Designing a nanobody against the sulfur carrier protein FdhD

The target is the sulfur carrier protein FdhD: MSTRDYQGQKYQKNQRALVRDVLTVEEALQITINNFPFTVTMRTPGNDRALIRGLLFSEDVYRGDNAALSLAYRQKNAITRIANVTLDKSLLGAGIKSTRSLLSVSSCGICGRQELDDASTFKDCLTKKTTISVGKMAASFDRMRTQQDDFLRSGGSHAAAAFSETGDLLSLMEDIGRHNAVDKVIGDLLWKDQLEQASYLLVSGRISYEIVSKAYIAQIPILAAVSAPSSLAVEYSKQFGLTLLGFCRGERATCYANDWRLTL

The starting nanobody, numbered sequentially along its chain: EVQLVESGGGVVQPGRSLRLSCAASGFTFRIHTMHWVRQAPGKGLEWIGNIDDDSDADYNPSLKSLVTISRDDSTNTLYLQMNSLRAEDTAIYYCARSTPGRSAMAYWGKGTLVTVSS

Folding the sequences together gives this model.
């Protein structure tokens, strides 16, 4: 449930109805691991299972099989949900230290950047031969736009969508946060055992370095958005071997990295 | 150690403006996305917005016309400008740093209280 009507019942004494605009909902999700506090995200409710899975994967907290995870939820109050991840402590990745430092002070002032740099220590470029035409890209953006419930309603949410090599929609997710939308897609694909099928990822918002990093970690070789990426996003797309597209509007796109995956 | 210290809170009259600051230390500020979050008395957390390393800001749509987030990487300082303050803007205001993947907030300051009252 990604939006909420704040006046679900129309009651009027005059004809200028008090029907409020639909607002994109944002509520806190507190995540615990083995009942210990872990992190907090401000997200659009409705896809927490996907969000948590993607977050753990992208942050190098857990990248293993689905069977090792279990999730349990409770409501703390009307707008705050708590999700507990149960997982064997021995399976936790290095990212647990950088993300958990919310809970205890640490000297790692650039842990997030350091963790991503550590991932890039593999230095392996993506070499997948997947290609996409500008026309297929445009059709896929149109499909994402027309299927966004919250974007069509409020205009204040972000979408992410993953597609197969043949252009099949594998996952579409929305969130008020553009990074959460990407993690929801990745998590949904992980839960469905479909991540390896994902050939391109479209986002409605600006591509940040962190979105590039998420796509690289997920091994999705093509990343595209309607607006320009950040300078760091371009730099790291080149290093990671990702095809990076921006200003995708109609059958137009600007390629910022690895254009050998594009066909006309 | 990562430290985030909010300042600039206090009592302010309705209709006035207020600028909050967040002094950051213990990490490389310029490469991190920073957030503002508030909590009104008896309410849950409400996300205000964030600002990335290129100074591109995203806002909670319900607050977008009332607030501006900015950053000064030379002084490691995050700012929140609030305009046309209302009694409902009374809250504790926190700055927070994103997790490495920017989906969550890892480090929080202690907050600064803003009271909008005549």

All structures and binding effects described here are computed, and none has been measured.

1. What happens when the starting nanobody takes T33->K in CDR1 and S103->F in CDR3? Prediction: the pair is computed to be highly unfavorable. The binder's T33 only grazes target E210, but its S103 hydrogen-bonds to target T41, H179, N180, D183 and K214 and rests against L55. Phenylalanine has no hydroxyl and is probably too large for this polar pocket. The variant has no reliable bound structure, however, and neither mutation can be blamed alone.

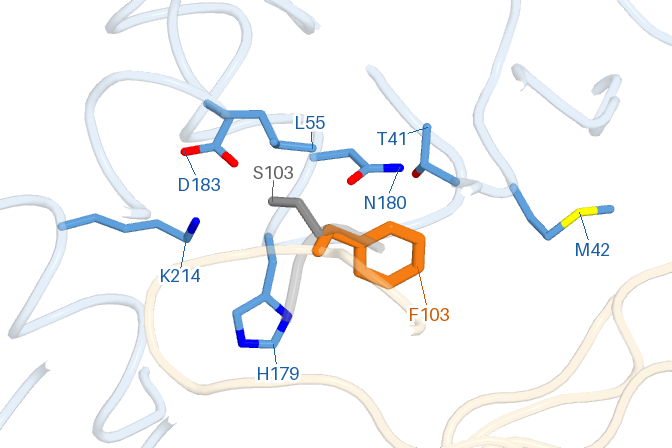
S103->F laid onto the earlier pose near target N180, D183 and K214, with the old side chain gray, the new one orange and target residues blue. In every panel, a dashed line is a polar contact in that particular model; a bond that most other predictions lack is treated as absent in the text.

2. How do H32->F and T33->V, both in CDR1, compare with the start? Prediction: binding is predicted to be far weaker. The binder's H32 has no steady target contact and its T33 very little, so lost contacts do not explain the drop. The variant cannot be placed with confidence; perhaps the more hydrophobic pair changes the shape of the loop.

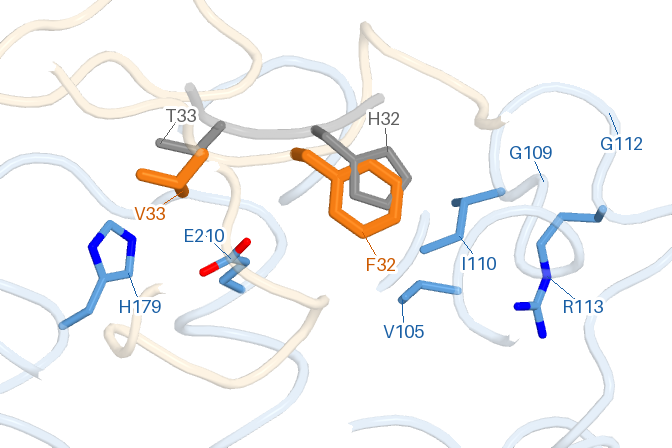
H32->F and T33->V, with target residues including I110, R113, H179 and E210.

3. What does S103->W do on its own? Prediction: it is expected to hurt binding badly. No dependable pose emerges, but this single mutation shows that the position is sensitive. A bulky indole probably cannot fit where the serine hydroxyl meets target N180, D183 and K214.

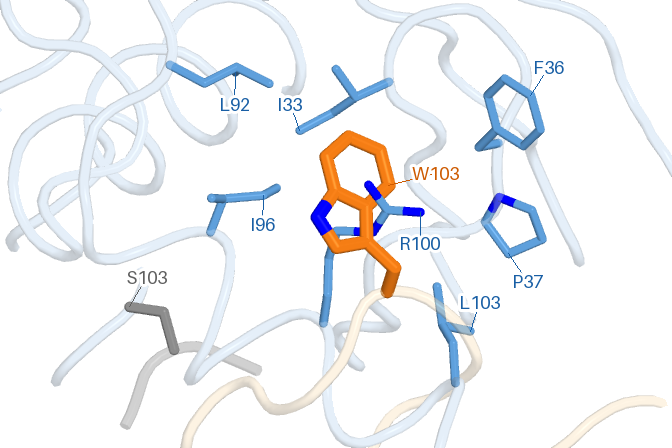
S103->W laid onto the earlier pose, with target residues including F36, I96 and R100.

4. What about H32->I together with S103->T? Prediction: this variant scores below the start. Threonine keeps a hydroxyl, but its extra methyl group may crowd the pocket or turn that hydroxyl away from its partners. The binding mode is uncertain, and the mutation at binder position 32 may also contribute.

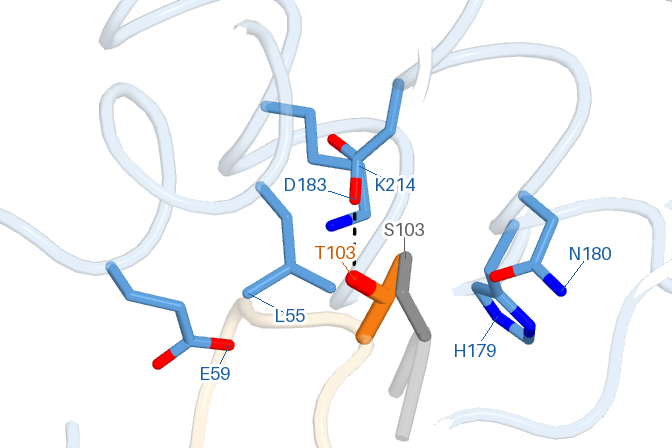
S103->T with target L55, E59, H179, N180, D183 and K214.

5. How does D52->L in CDR2 affect binding? Prediction: computed binding is about unchanged, and the start remains the current lead. The binder's D52 forms a salt bridge with target R178, whereas leucine lies against target R178, H179 and S208. The pose shifts, bringing binder I31 against target L232 and letting binder T33 hydrogen-bond to target E210. Binder R102 loses its salt bridge to E210 but also escapes the like charge of R178. These gains and losses plausibly cancel.

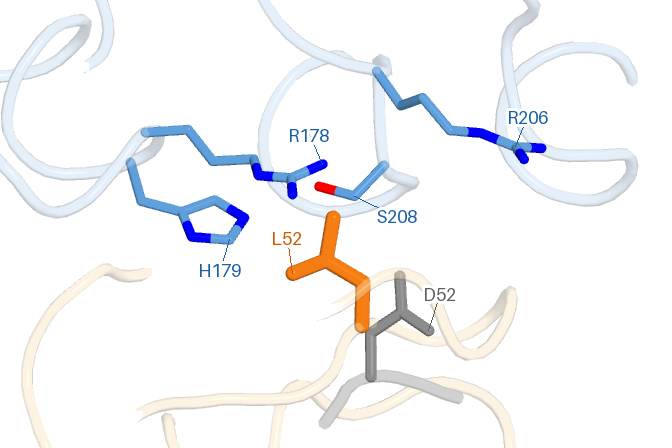
D52->L with target R178, H179, R206 and S208.

6. What follows from D54->N, also in CDR2? Prediction: the mutation is predicted to weaken binding. The binder's D54 sits against target R206 and forms a salt bridge with it. Asparagine is nearly the same size but neutral, which suggests that the charge matters, although the new contacts cannot be modelled reliably.

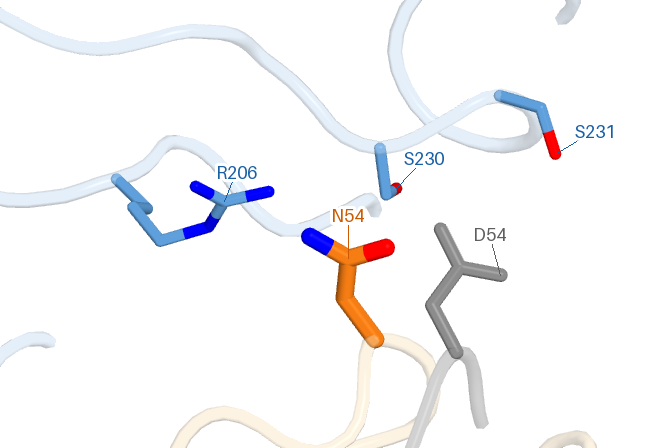
D54->N with target R206, S230 and S231.

7. And D54->L at the same position? Prediction: it is computed to be unfavorable relative to the start. Leucine could in principle lie along the arm of target R206, but it cannot pair with the charge, and no convincing pose is found. Both neutral replacements point toward keeping an acid here.

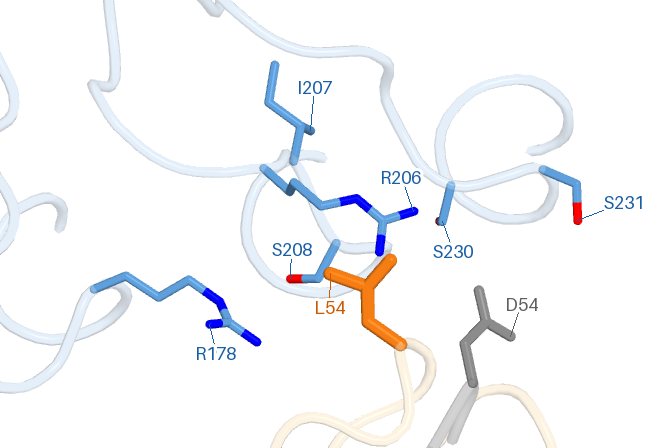
D54->L with target residues including R178, R206 and S230.

8. What is the effect of T28->Y and I31->E in CDR1? Prediction: the pair is expected to hurt binding greatly. The binder's T28 makes no lasting contact, and its I31 just brushes target E210. A glutamate there might be repelled by E210, but with a second mutation present and no trustworthy pose, that remains a guess.

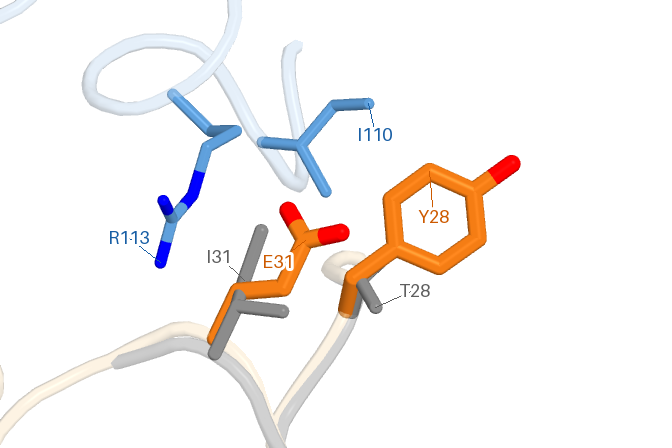
T28->Y and I31->E laid onto the earlier pose, with target I110 and R113.

9. How does the nanobody fare with F27->H in CDR1 and T99->N in CDR3? Prediction: it scores far below the start. The binder's T99 hydrogen-bonds to target E59 and touches the target's own T99, and asparagine may not reproduce that geometry. Binder F27 has no steady target contact, though an aromatic residue here often supports the CDR1 fold. The complex is too uncertain to separate these explanations.

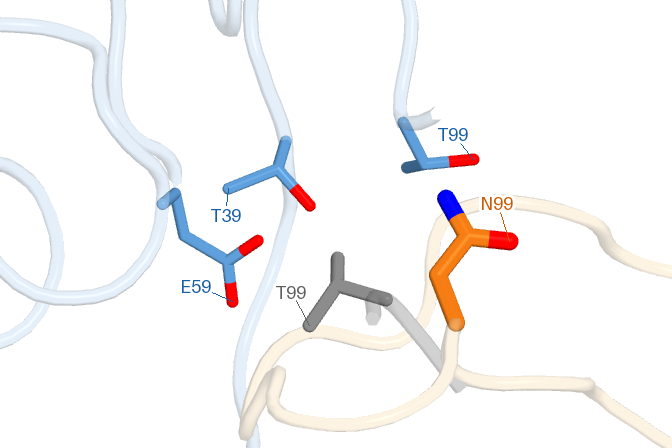
The binder's T99->N with target T39, E59 and T99.

10. What do I31->V in CDR1 and R102->W in CDR3 do together? Prediction: computed binding is weaker. The binder's R102 hydrogen-bonds to target H179 and forms a salt bridge with target E210, while lying close to the positive target R178. Tryptophan replaces that charge with a rigid ring that may be hard to accommodate, and valine trims a residue that hardly reaches the target. No firm pose shows which matters more.

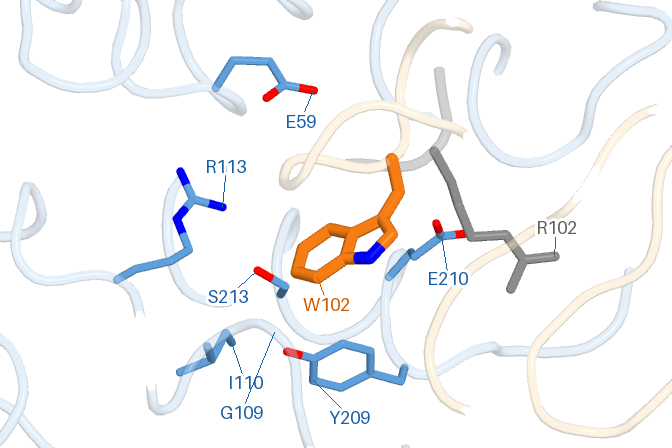
R102->W with target residues including E59, Y209, E210 and S213.

11. What about R102->G alone? Prediction: binding is predicted to be far stronger, and this variant becomes the current lead. Glycine gives up the arginine's bonds to target H179 and E210 and only skims the surface, but the like-charge encounter with target R178 disappears too. The pose shifts, so that binder I31 meets target L116 and L232 and binder T33 gains a backbone hydrogen bond to E210. Relief of crowding and repulsion, or a more flexible turn, may outweigh the lost bonds. A side chain with attractive contacts can still cost more than it contributes.

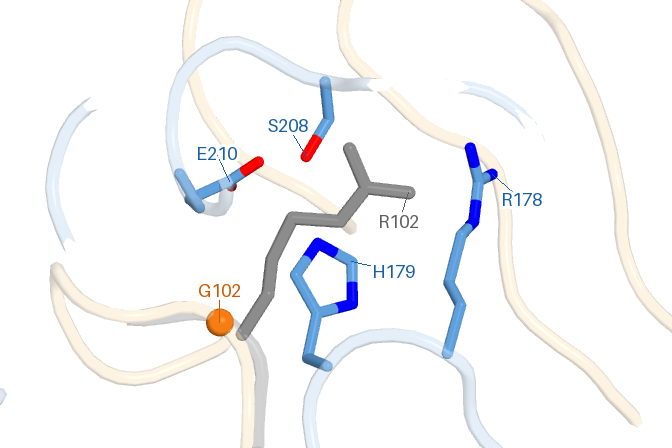
R102->G with target R178, H179, S208 and E210.

12. With R102->G in place, what do T99->S and G101->L in CDR3 do? Prediction: they are expected to help, and both are carried into the current lead. Serine preserves the hydrogen bond to target E59. Leucine keeps the glycine's backbone hydrogen bonds to target E59 and K214 and adds packing against target S58, E59, S213 and K214, whose carbon atoms can cradle a nonpolar side chain. The pose moves again, bringing binder I31 and D53 to target Y209, while binder S103 loses its bond to the backbone of target H179. The added packing is a plausible cause of the gain, but neither mutation is tested alone.

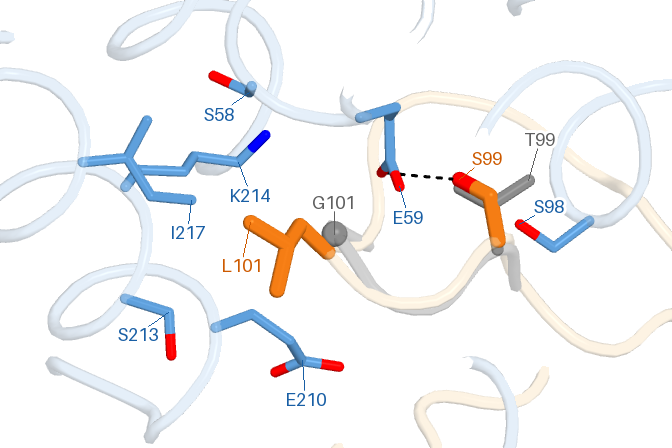
T99->S and G101->L, with the old binder laid onto the new pose near target S58, E59, S213 and K214.

13. How does G102->H change the current lead? Prediction: it is computed to be strongly unfavorable, so glycine stays. Histidine retains the backbone hydrogen bond to target E59, hydrogen-bonds to target H179 and presses against H179 and E210, much as arginine does. Elsewhere, binder D53 loses contact with target Y209, and binder D58 loses a hydrogen bond to target H158. Since histidine is mostly neutral, charge repulsion is unlikely to be the whole story at this position. A need for small size or for glycine's backbone freedom better fits all the residues tried.

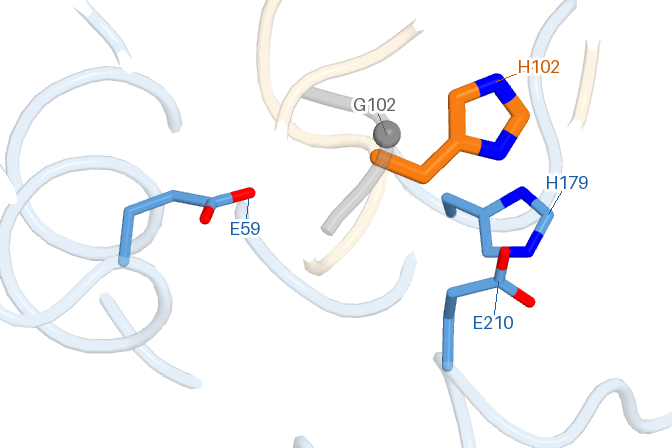
G102->H with target E59, H179 and E210.

14. What comes of A57->P in CDR2 with M105->L in CDR3? Prediction: the pair is predicted to strengthen binding, and both mutations are kept. Like methionine, leucine rests on target M42 and makes a backbone hydrogen bond to target S101. It also restores a backbone-to-backbone bond with target V40 that is present in the starting design. Binder A57 has no steady contact, and proline only just reaches target R178, but it may stiffen the loop between the binder's D56 and D58. Framework W47 also gains a backbone hydrogen bond to target E27. The credit cannot be divided between the two mutations.

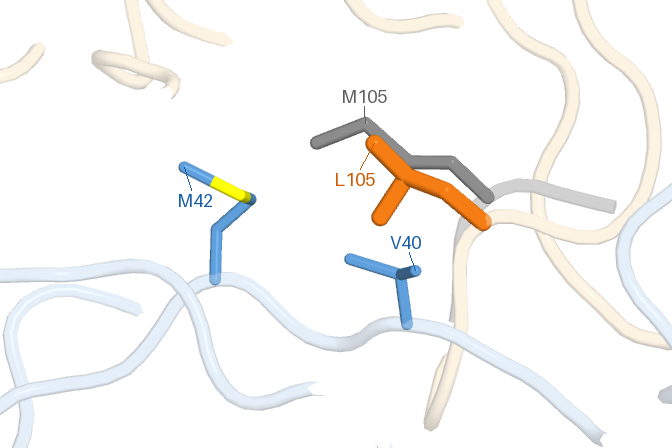
M105->L with target V40 and M42.

The best design overall carries A57->P, T99->S, G101->L, R102->G and M105->L. Its interface is modelled with confidence, and its predicted binding is far stronger than that of the start.

Its sequence: EVQLVESGGGVVQPGRSLRLSCAASGFTFRIHTMHWVRQAPGKGLEWIGNIDDDSDPDYNPSLKSLVTISRDDSTNTLYLQMNSLRAEDTAIYYCARSSPLGSALAYWGKGTLVTVSS

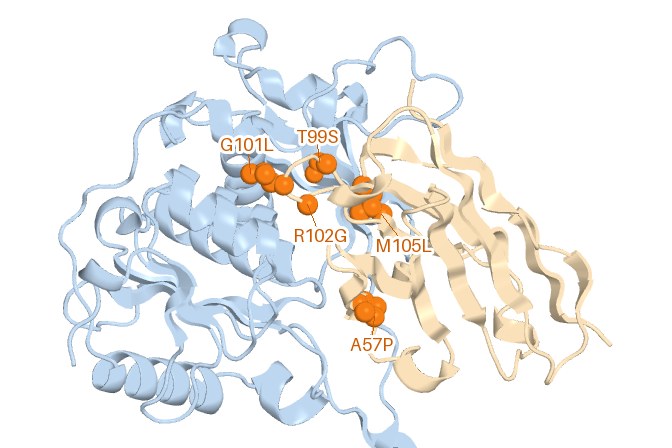
The final complex, with the target pale blue, the binder pale orange and side chains that differ from the start as orange spheres.

Against FdhD, the predictions favor a CDR3 that fits closely and bonds extensively through its backbone. Binder position 103 suits a small serine, which reaches target E59, D183 and K214. Position 102 does best as glycine, the only gain traced to a single mutation. A hydroxyl at binder 99 serves target E59, leucine at 101 covers the surface by target S213 and K214, and leucine at 105 meets target M42, though these choices are supported only by paired mutations.

In CDR2, the predictions favor acidic side chains facing the target's R178 and R206. The binder's D54 appears to need its charge, D56 and D58 form salt bridges but are untested, and D52 can give way to leucine with little computed change. The framework adds hydrophobic contacts, with binder L45, W47 and W108 covering target V40, M42 and I176.

The predictions argue against bulky residues at binder positions 102 and 103 and against neutralizing D54. CDR1 also calls for caution: every variant that alters it is predicted to bind more weakly, although each of those carries two mutations.